# Design review: a nanobody against an HTH cro/C1-type domain protein

The surface this nanobody covers is mostly one helix near the target's N-terminus, together with neighboring loops. It offers a small nonpolar patch flanked by charged side chains. The target is an HTH cro/C1-type domain-containing protein from unclassified Nitrospirota, and the sequence may represent just one domain.

Target sequence: MRDIGRLLKEGRMALGLEIGDIAAKTRISPHYIRAMEDGKFQIIPKVFDKGYLKIYAKFLHIDIKPIMALYERQDQAAPKSA

Starting nanobody: EVQLVESGGGLVQPGGSLRLSCAASGFTFSDYIMSWVRQAPGKGLEWVSYITDDGSYTNYADSVKGRFTISRDNSKNTLYLQMNSLRAEDTASYYCARVDKSDSGRRVWGQGTLVTVSS

Predicted structure:
């Protein structure tokens, strides 16, 4: 089963886009885009994490509903900060 | 040497169906994400669909979602695009593309196959 970060990265690469292209269009910092692709969502401030995920997935034509459901399940199960 | 050869294009009436094939050789097909792109006459390239290396995930441009189905057979090194409910705006040359996992920007393209949707 592919994870959320892999789906985002594969989508970007399949559409022929660089991280900078995503940043320019979405106005999300390249740092946070790379963090999402690497599955390191803990780097993103919690007030923005779901919004950024939604914006990026929508830009890539990825269905938001199953991704957000998976993210919320993983977020509840993941360790909080150390 | 890497080769991608598309086939299955032709003339079809609106509402009709076509199935495109892309035969791959010269690389390990099952290691790569594969994509379909198209170019309408006098227009730029438009991404249509991609499928992951193991076929577990597919994605589509909004303009074709629900009408087109991408698939692959890794045992036959072949990529497919089933196109249903075709419209005049689907008229284009369709290209098979290999997506590089490394972000190197190197892409391999086929020669294309022409799909004409006209009454």

Residues are numbered sequentially along each chain, without an antibody numbering scheme. Every structure here is computed, and every change in binding is a model's judgment of the interface rather than a measurement.

Step 1. The starting design, which is the current lead, receives arginine in place of CDR2 Asp54 and histidine in place of CDR3 Asp103. The aspartates form salt bridges with target Arg2 and Arg12, respectively. Following these substitutions, the complex shows greatly impaired predicted binding. No reliable pose emerges. Losing both charge pairs is a likely cause, though their shares cannot be separated.

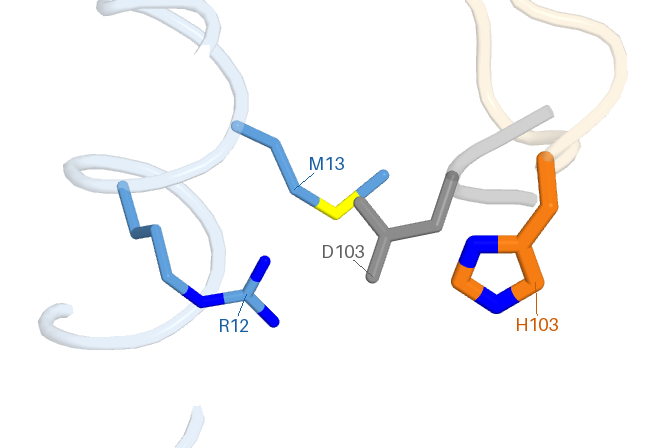
Histidine in place of Asp103 with target Arg12 and Met13; close-ups show old side chains gray, new ones orange and target residues blue. The close-ups each come from a single predicted structure, whose polar contacts are dashed; a bond that most other predictions lack is treated as absent in the text.

Step 2. Glycine in place of Tyr50 removes a CDR2 ring that rests on target Gly11, Ala14 and Leu15. This substitution, when placed in the current lead, shifts predicted binding very unfavorably. The model cannot place the binder with confidence. The small target residues leave room for a ring, and glycine probably leaves that space empty.

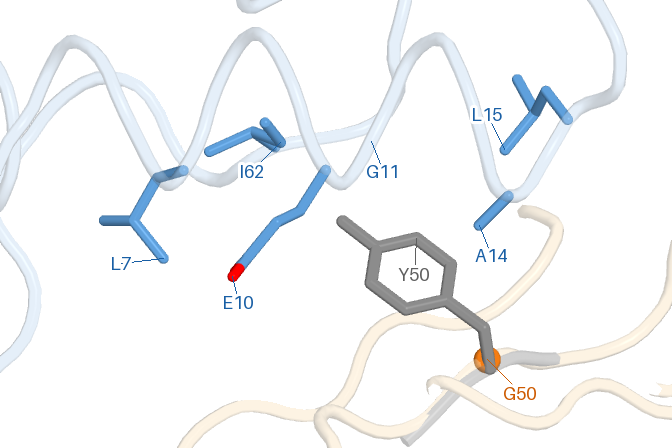
Glycine in place of Tyr50, overlaid on the earlier pose, with target Gly11, Ala14 and Leu15.

Step 3. Tyrosine goes in place of Asp54, a salt-bridge partner of target Arg2. Should this substitution be made, recognition of the target is expected to deteriorate. The pose becomes uncertain, plausibly because a neutral ring cannot replace the charge pair.

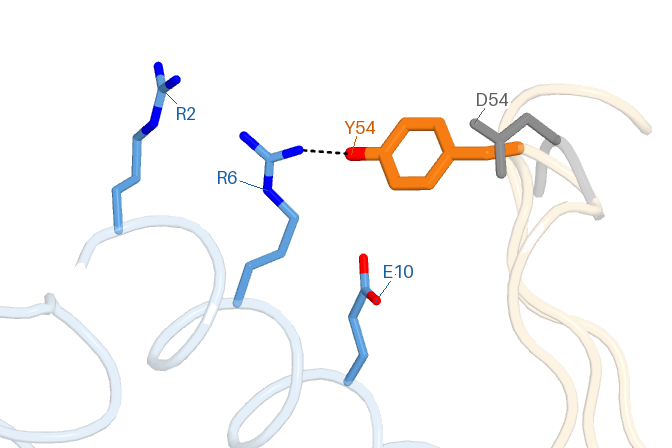
Tyrosine in place of Asp54 with target Arg2, Arg6 and Glu10.

Step 4. Leucine in place of Tyr57, which lies against target Leu7 from CDR2, comes with proline in place of Asp103, the partner of target Arg12. Following both, the complex shows much weaker predicted binding and no dependable pose. The lost ring, the lost charge or proline's constraint on the loop could each contribute.

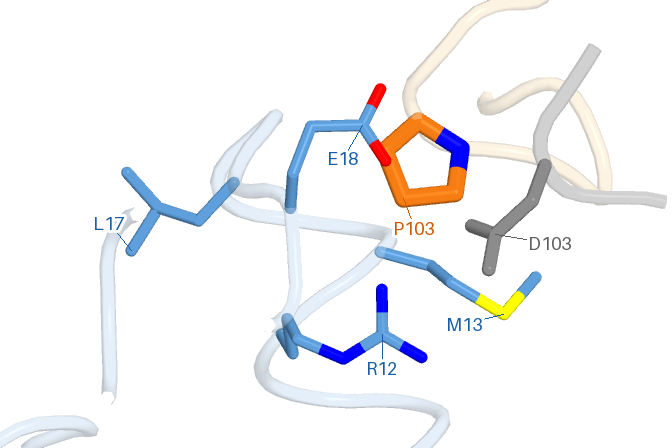
Proline in place of Asp103, overlaid on the earlier pose, with target Arg12, Met13, Leu17 and Glu18.

Step 5. Asparagine in place of Ser102 alters a CDR3 residue that only grazes target Met13. Placed in the current lead, it shifts predicted binding favorably and is carried forward. Asn102 makes no lasting target contact, so the contacts do not explain the gain.

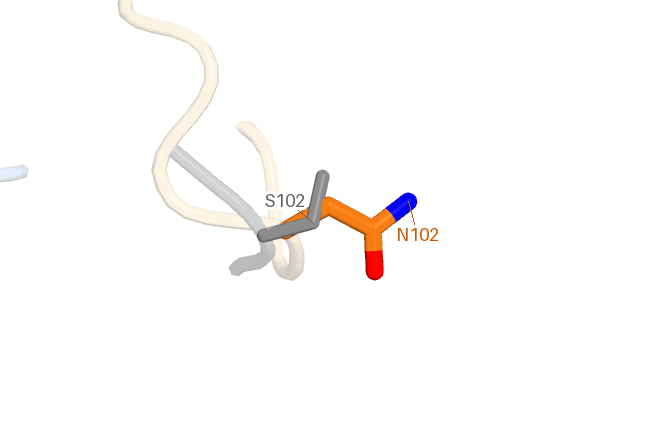
Asparagine in place of Ser102, with no target residue near enough to draw.

Step 6. Threonine goes in place of CDR1 Ser35, which brushes target Ala14, and lysine in place of CDR3 Arg106, which has no stable contact. With both made, recognition is expected to improve, and both join the current lead. Neither position gains a contact, but binder Asp103 now lies against target Lys9, and binder Arg107 hydrogen-bonds to the backbone of target Met13. CDR3 may settle differently, though neither substitution can be credited alone.

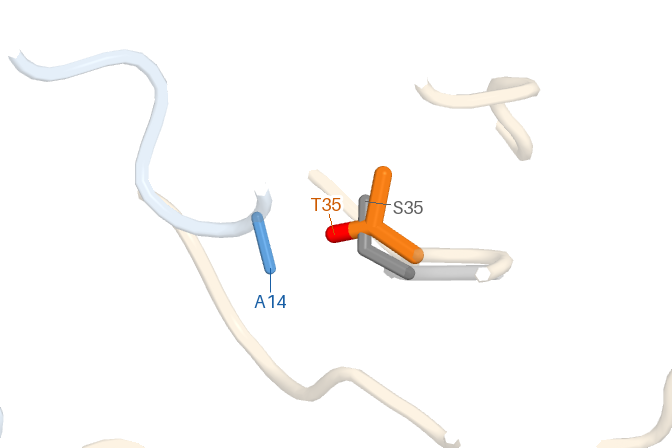
Threonine in place of Ser35 with target Ala14.

Step 7. Isoleucine in place of Tyr57, which covers target Leu7, accompanies glycine in place of Asp103. That aspartate bridges to target Arg12, touches Lys9 and Met13, and sits near the like-charged Glu37. Following the pair, predicted binding is severely impaired, with no trustworthy pose. As in step 4, a ring and a salt bridge go together, and either loss may be responsible.

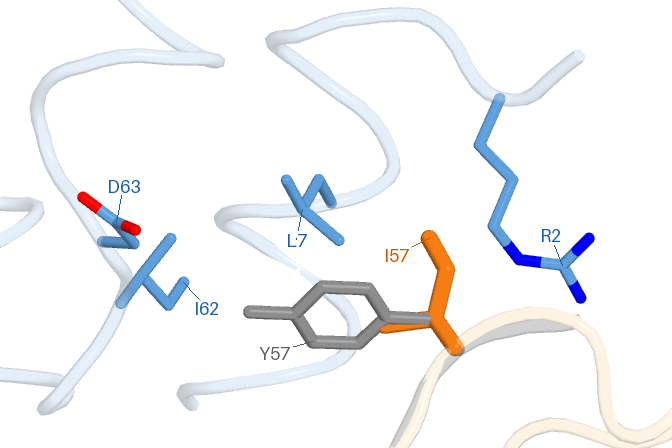
Isoleucine in place of Tyr57, overlaid on the earlier pose, with target Arg2, Leu7, Ile62 and Asp63.

Step 8. Arginine in place of Asp100 reverses a CDR3 charge in faint contact with target Met13. In the current lead, this shifts predicted binding favorably, and it is kept. Arg100 forms a salt bridge with target Glu18, hydrogen-bonds to the Leu17 backbone and packs against Met13. These gains apparently outweigh its closeness to the positive target Arg12. They also seem to offset changes at binder Asp103, which leaves target Lys9 and Met13 and nears the negative Glu18.

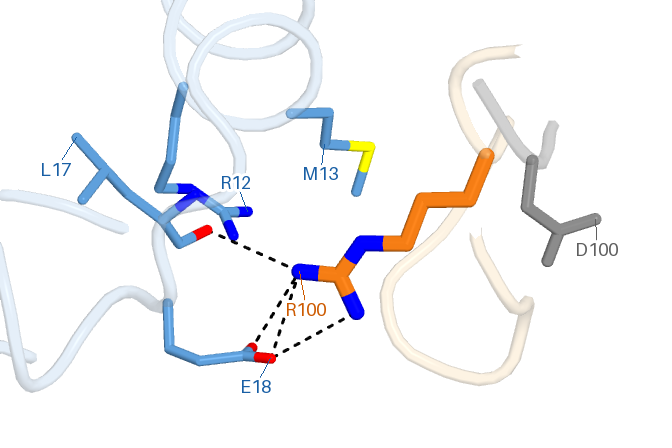
Arginine in place of Asp100 with target Arg12, Met13, Leu17 and Glu18.

Step 9. Aspartate goes in place of Tyr50, the ring over target Gly11, Ala14 and Leu15. Should this be made, recognition is expected to deteriorate sharply. No convincing pose is found. A short, charged side chain probably covers this nonpolar patch poorly and is costly to bury.

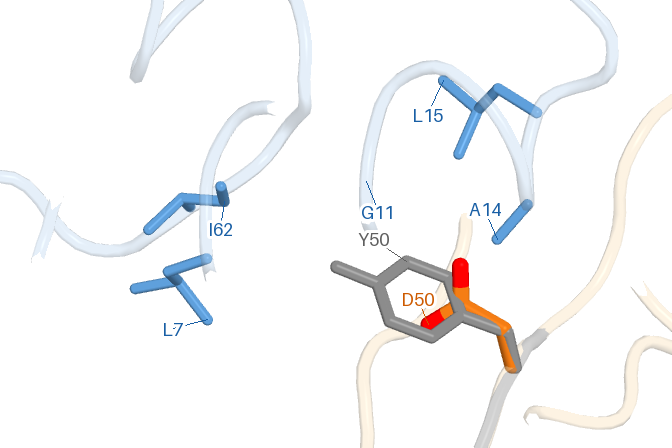
Aspartate in place of Tyr50, overlaid on the earlier pose, with target Gly11, Ala14 and Leu15.

Step 10. Isoleucine in place of Tyr57, on target Leu7, is paired with aspartate in place of Arg100, which engages target Met13, Leu17 and Glu18. Following these, the complex shows far poorer predicted binding. The pose moves: Ile57 meets target Pro66 and Leu70, Asp100 makes a backbone hydrogen bond with target Arg6, and binder Asn59 loses its packing on target His61. Earlier leads tolerate Asp100, which casts suspicion on Ile57 without isolating it.

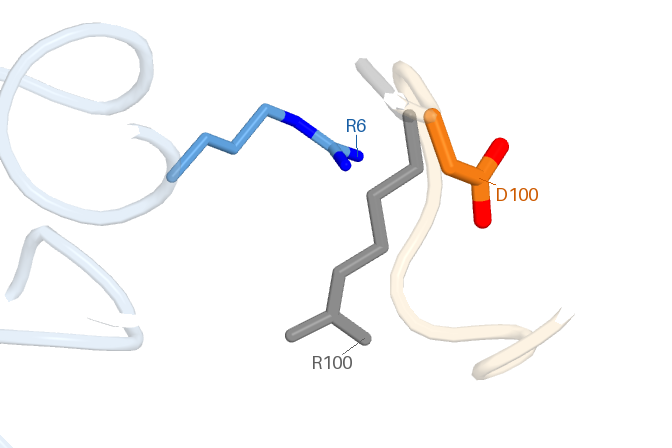
Aspartate in place of Arg100 with target Arg6, the old binder overlaid on the new pose.

Step 11. Arginine goes in place of Tyr50, on the target's nonpolar patch, and tyrosine in place of CDR3 Arg107, which hydrogen-bonds to the backbone of target Met13 and Ala14. Placed in the current lead, the pair shifts predicted binding very unfavorably and leaves the pose unresolved. Burying a charge at position 50 could suffice, so the importance of Arg107 remains open.

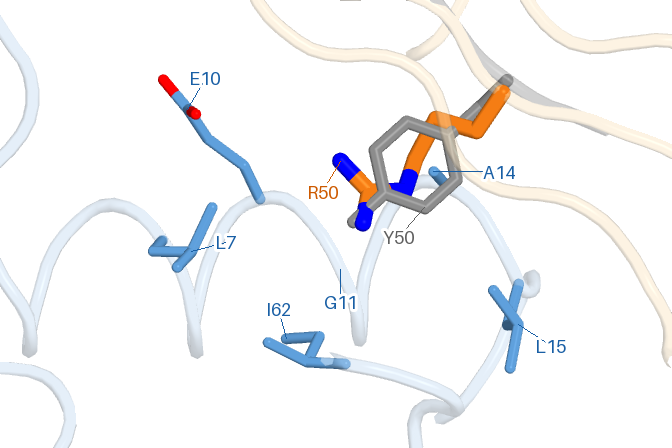
Arginine in place of Tyr50, overlaid on the earlier pose, with target Glu10, Gly11, Ala14 and Leu15.

Step 12. Leucine goes in place of CDR2 Asn59, which hydrogen-bonds to the backbone of target Leu60 and leans on His61. Should this be made, recognition is expected to fall steeply. The model finds no secure placement. Leucine is similar in size but has no side-chain amide, so the hydrogen bond probably matters.

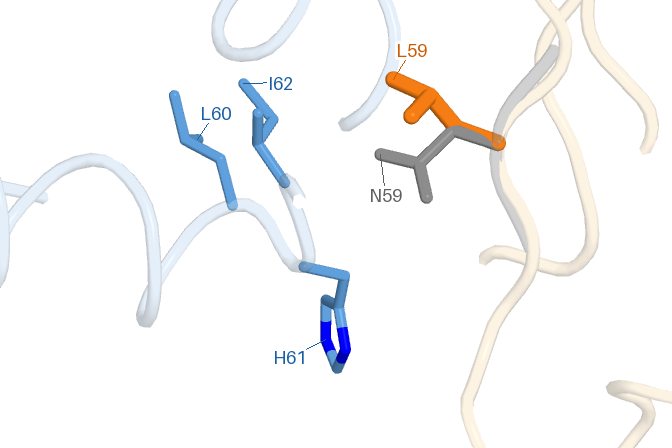
Leucine in place of Asn59, overlaid on the earlier pose, with target Leu60, His61 and Ile62.

Step 13. Phenylalanine in place of Tyr50 removes only the hydroxyl from the ring on target Gly11, Ala14 and Leu15. Following this substitution, predicted binding is greatly impaired. Phe50 touches the same three residues, so the contacts give no explanation. The hydroxyl seems to matter as well as the ring.

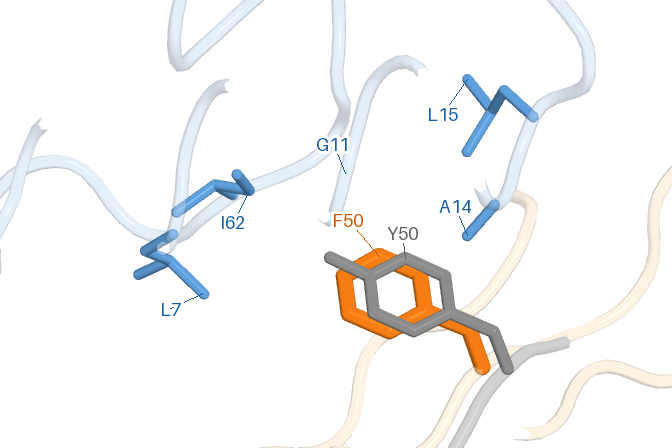
Phenylalanine in place of Tyr50 with target Leu7, Gly11, Ala14, Leu15 and Ile62.

Step 14. Tyrosine goes in place of Asn102, which in the current lead just grazes target Met13. This shifts predicted binding unfavorably. Tyr102 makes the same marginal contact, so the cause is unclear and may lie in the loop's conformation.

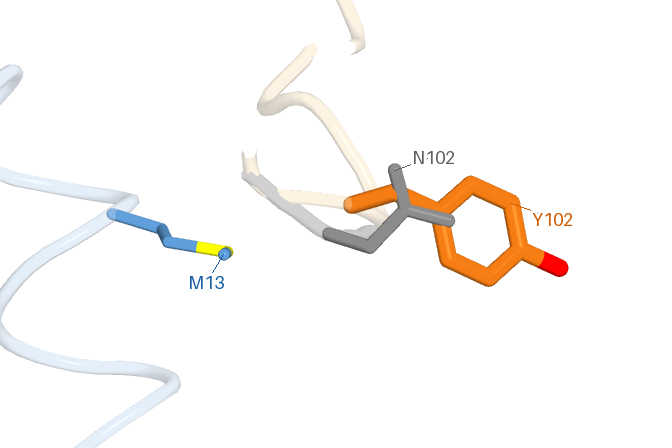
Tyrosine in place of Asn102 with target Met13.

Step 15. Isoleucine in place of Tyr57, over target Leu7, now comes with tyrosine in place of Arg100, which reaches target Met13, Leu17 and Glu18. Should both be made, recognition is expected to deteriorate greatly. No firm pose results. Tyrosine cannot form the Glu18 salt bridge and isoleucine offers less surface than a ring, so both may contribute.

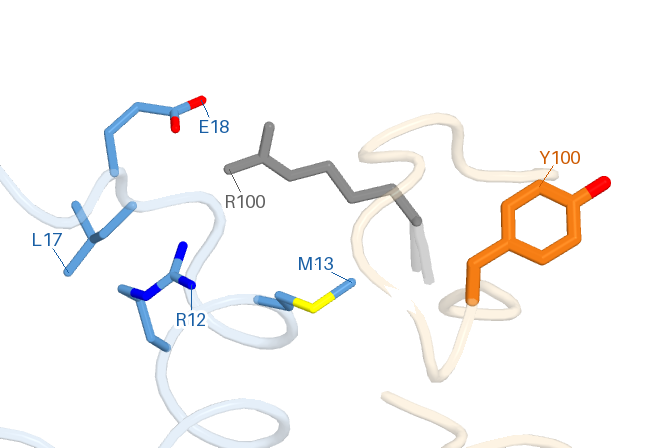
Tyrosine in place of Arg100 with target Arg12, Met13, Leu17 and Glu18.

Step 16. Tryptophan in place of Asp53 and lysine in place of Asp54 replace both CDR2 salt-bridge partners of target Arg2. Following this, the complex shows much weaker predicted binding. Trp53 only skims target Glu10, Lys54 holds no contact, and binder Thr52 loses target Arg2. That arginine appears to need an acidic site.

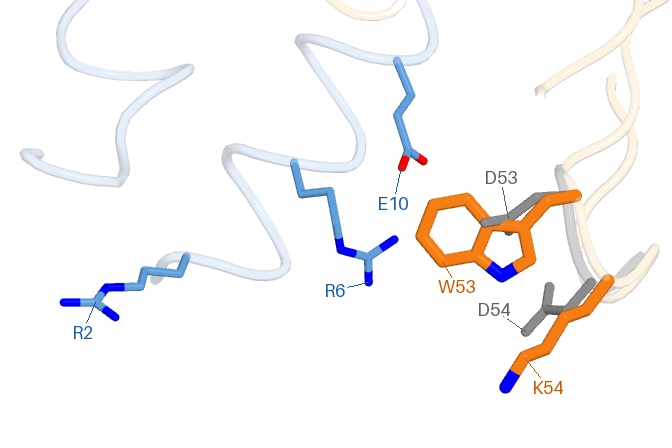
Tryptophan and lysine in place of Asp53 and Asp54 with target Arg2, Arg6 and Glu10.

Step 17. Leucine goes in place of CDR1 Ile33, which rests against target Glu10. Placed in the current lead, it leaves predicted binding about where it was and is not adopted. Leu33 keeps the contact, suggesting that either isomer fits.

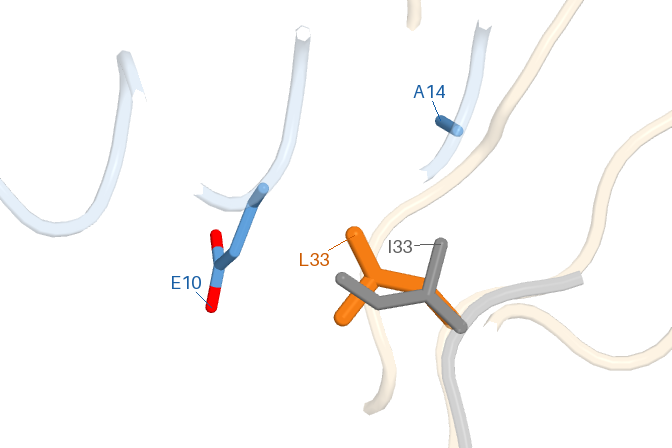
Leucine in place of Ile33 with target Glu10 and Ala14.

The best design is the lead from step 8, carrying Thr35, Arg100, Asn102 and Lys106. Its interface is confidently modelled, and its predicted binding is far better than that of the start.

Final nanobody: EVQLVESGGGLVQPGGSLRLSCAASGFTFSDYIMTWVRQAPGKGLEWVSYITDDGSYTNYADSVKGRFTISRDNSKNTLYLQMNSLRAEDTASYYCARVRKNDSGKRVWGQGTLVTVSS

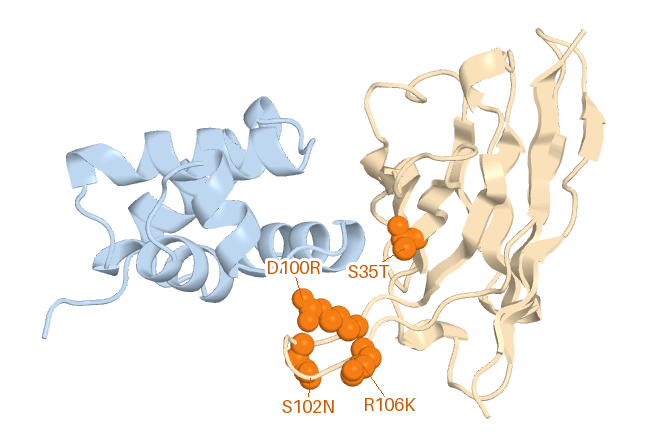
The final complex, with the target pale blue, the binder pale orange and the changed side chains as orange spheres.

Against this target, the predictions favor tyrosine specifically at binder position 50, over target Gly11, Ala14 and Leu15. They favor Asn59 for the target Leu60 backbone, acids at 53 and 54 for target Arg2, and Arg100 for target Glu18 and the Leu17 backbone. Asparagine is preferred to serine or tyrosine at 102, while 33 accepts isoleucine or leucine. Tyr57 on target Leu7, Asp103 on target Arg12 and Arg107 on the helix backbone are worth keeping, although none is tested alone. Framework Trp47 and CDR3 Val99 supply further nonpolar packing and are untested. The predictions argue against shrinking, charging or removing the hydroxyl from position 50, making 59 nonpolar, or stripping the acids that face the target's arginines.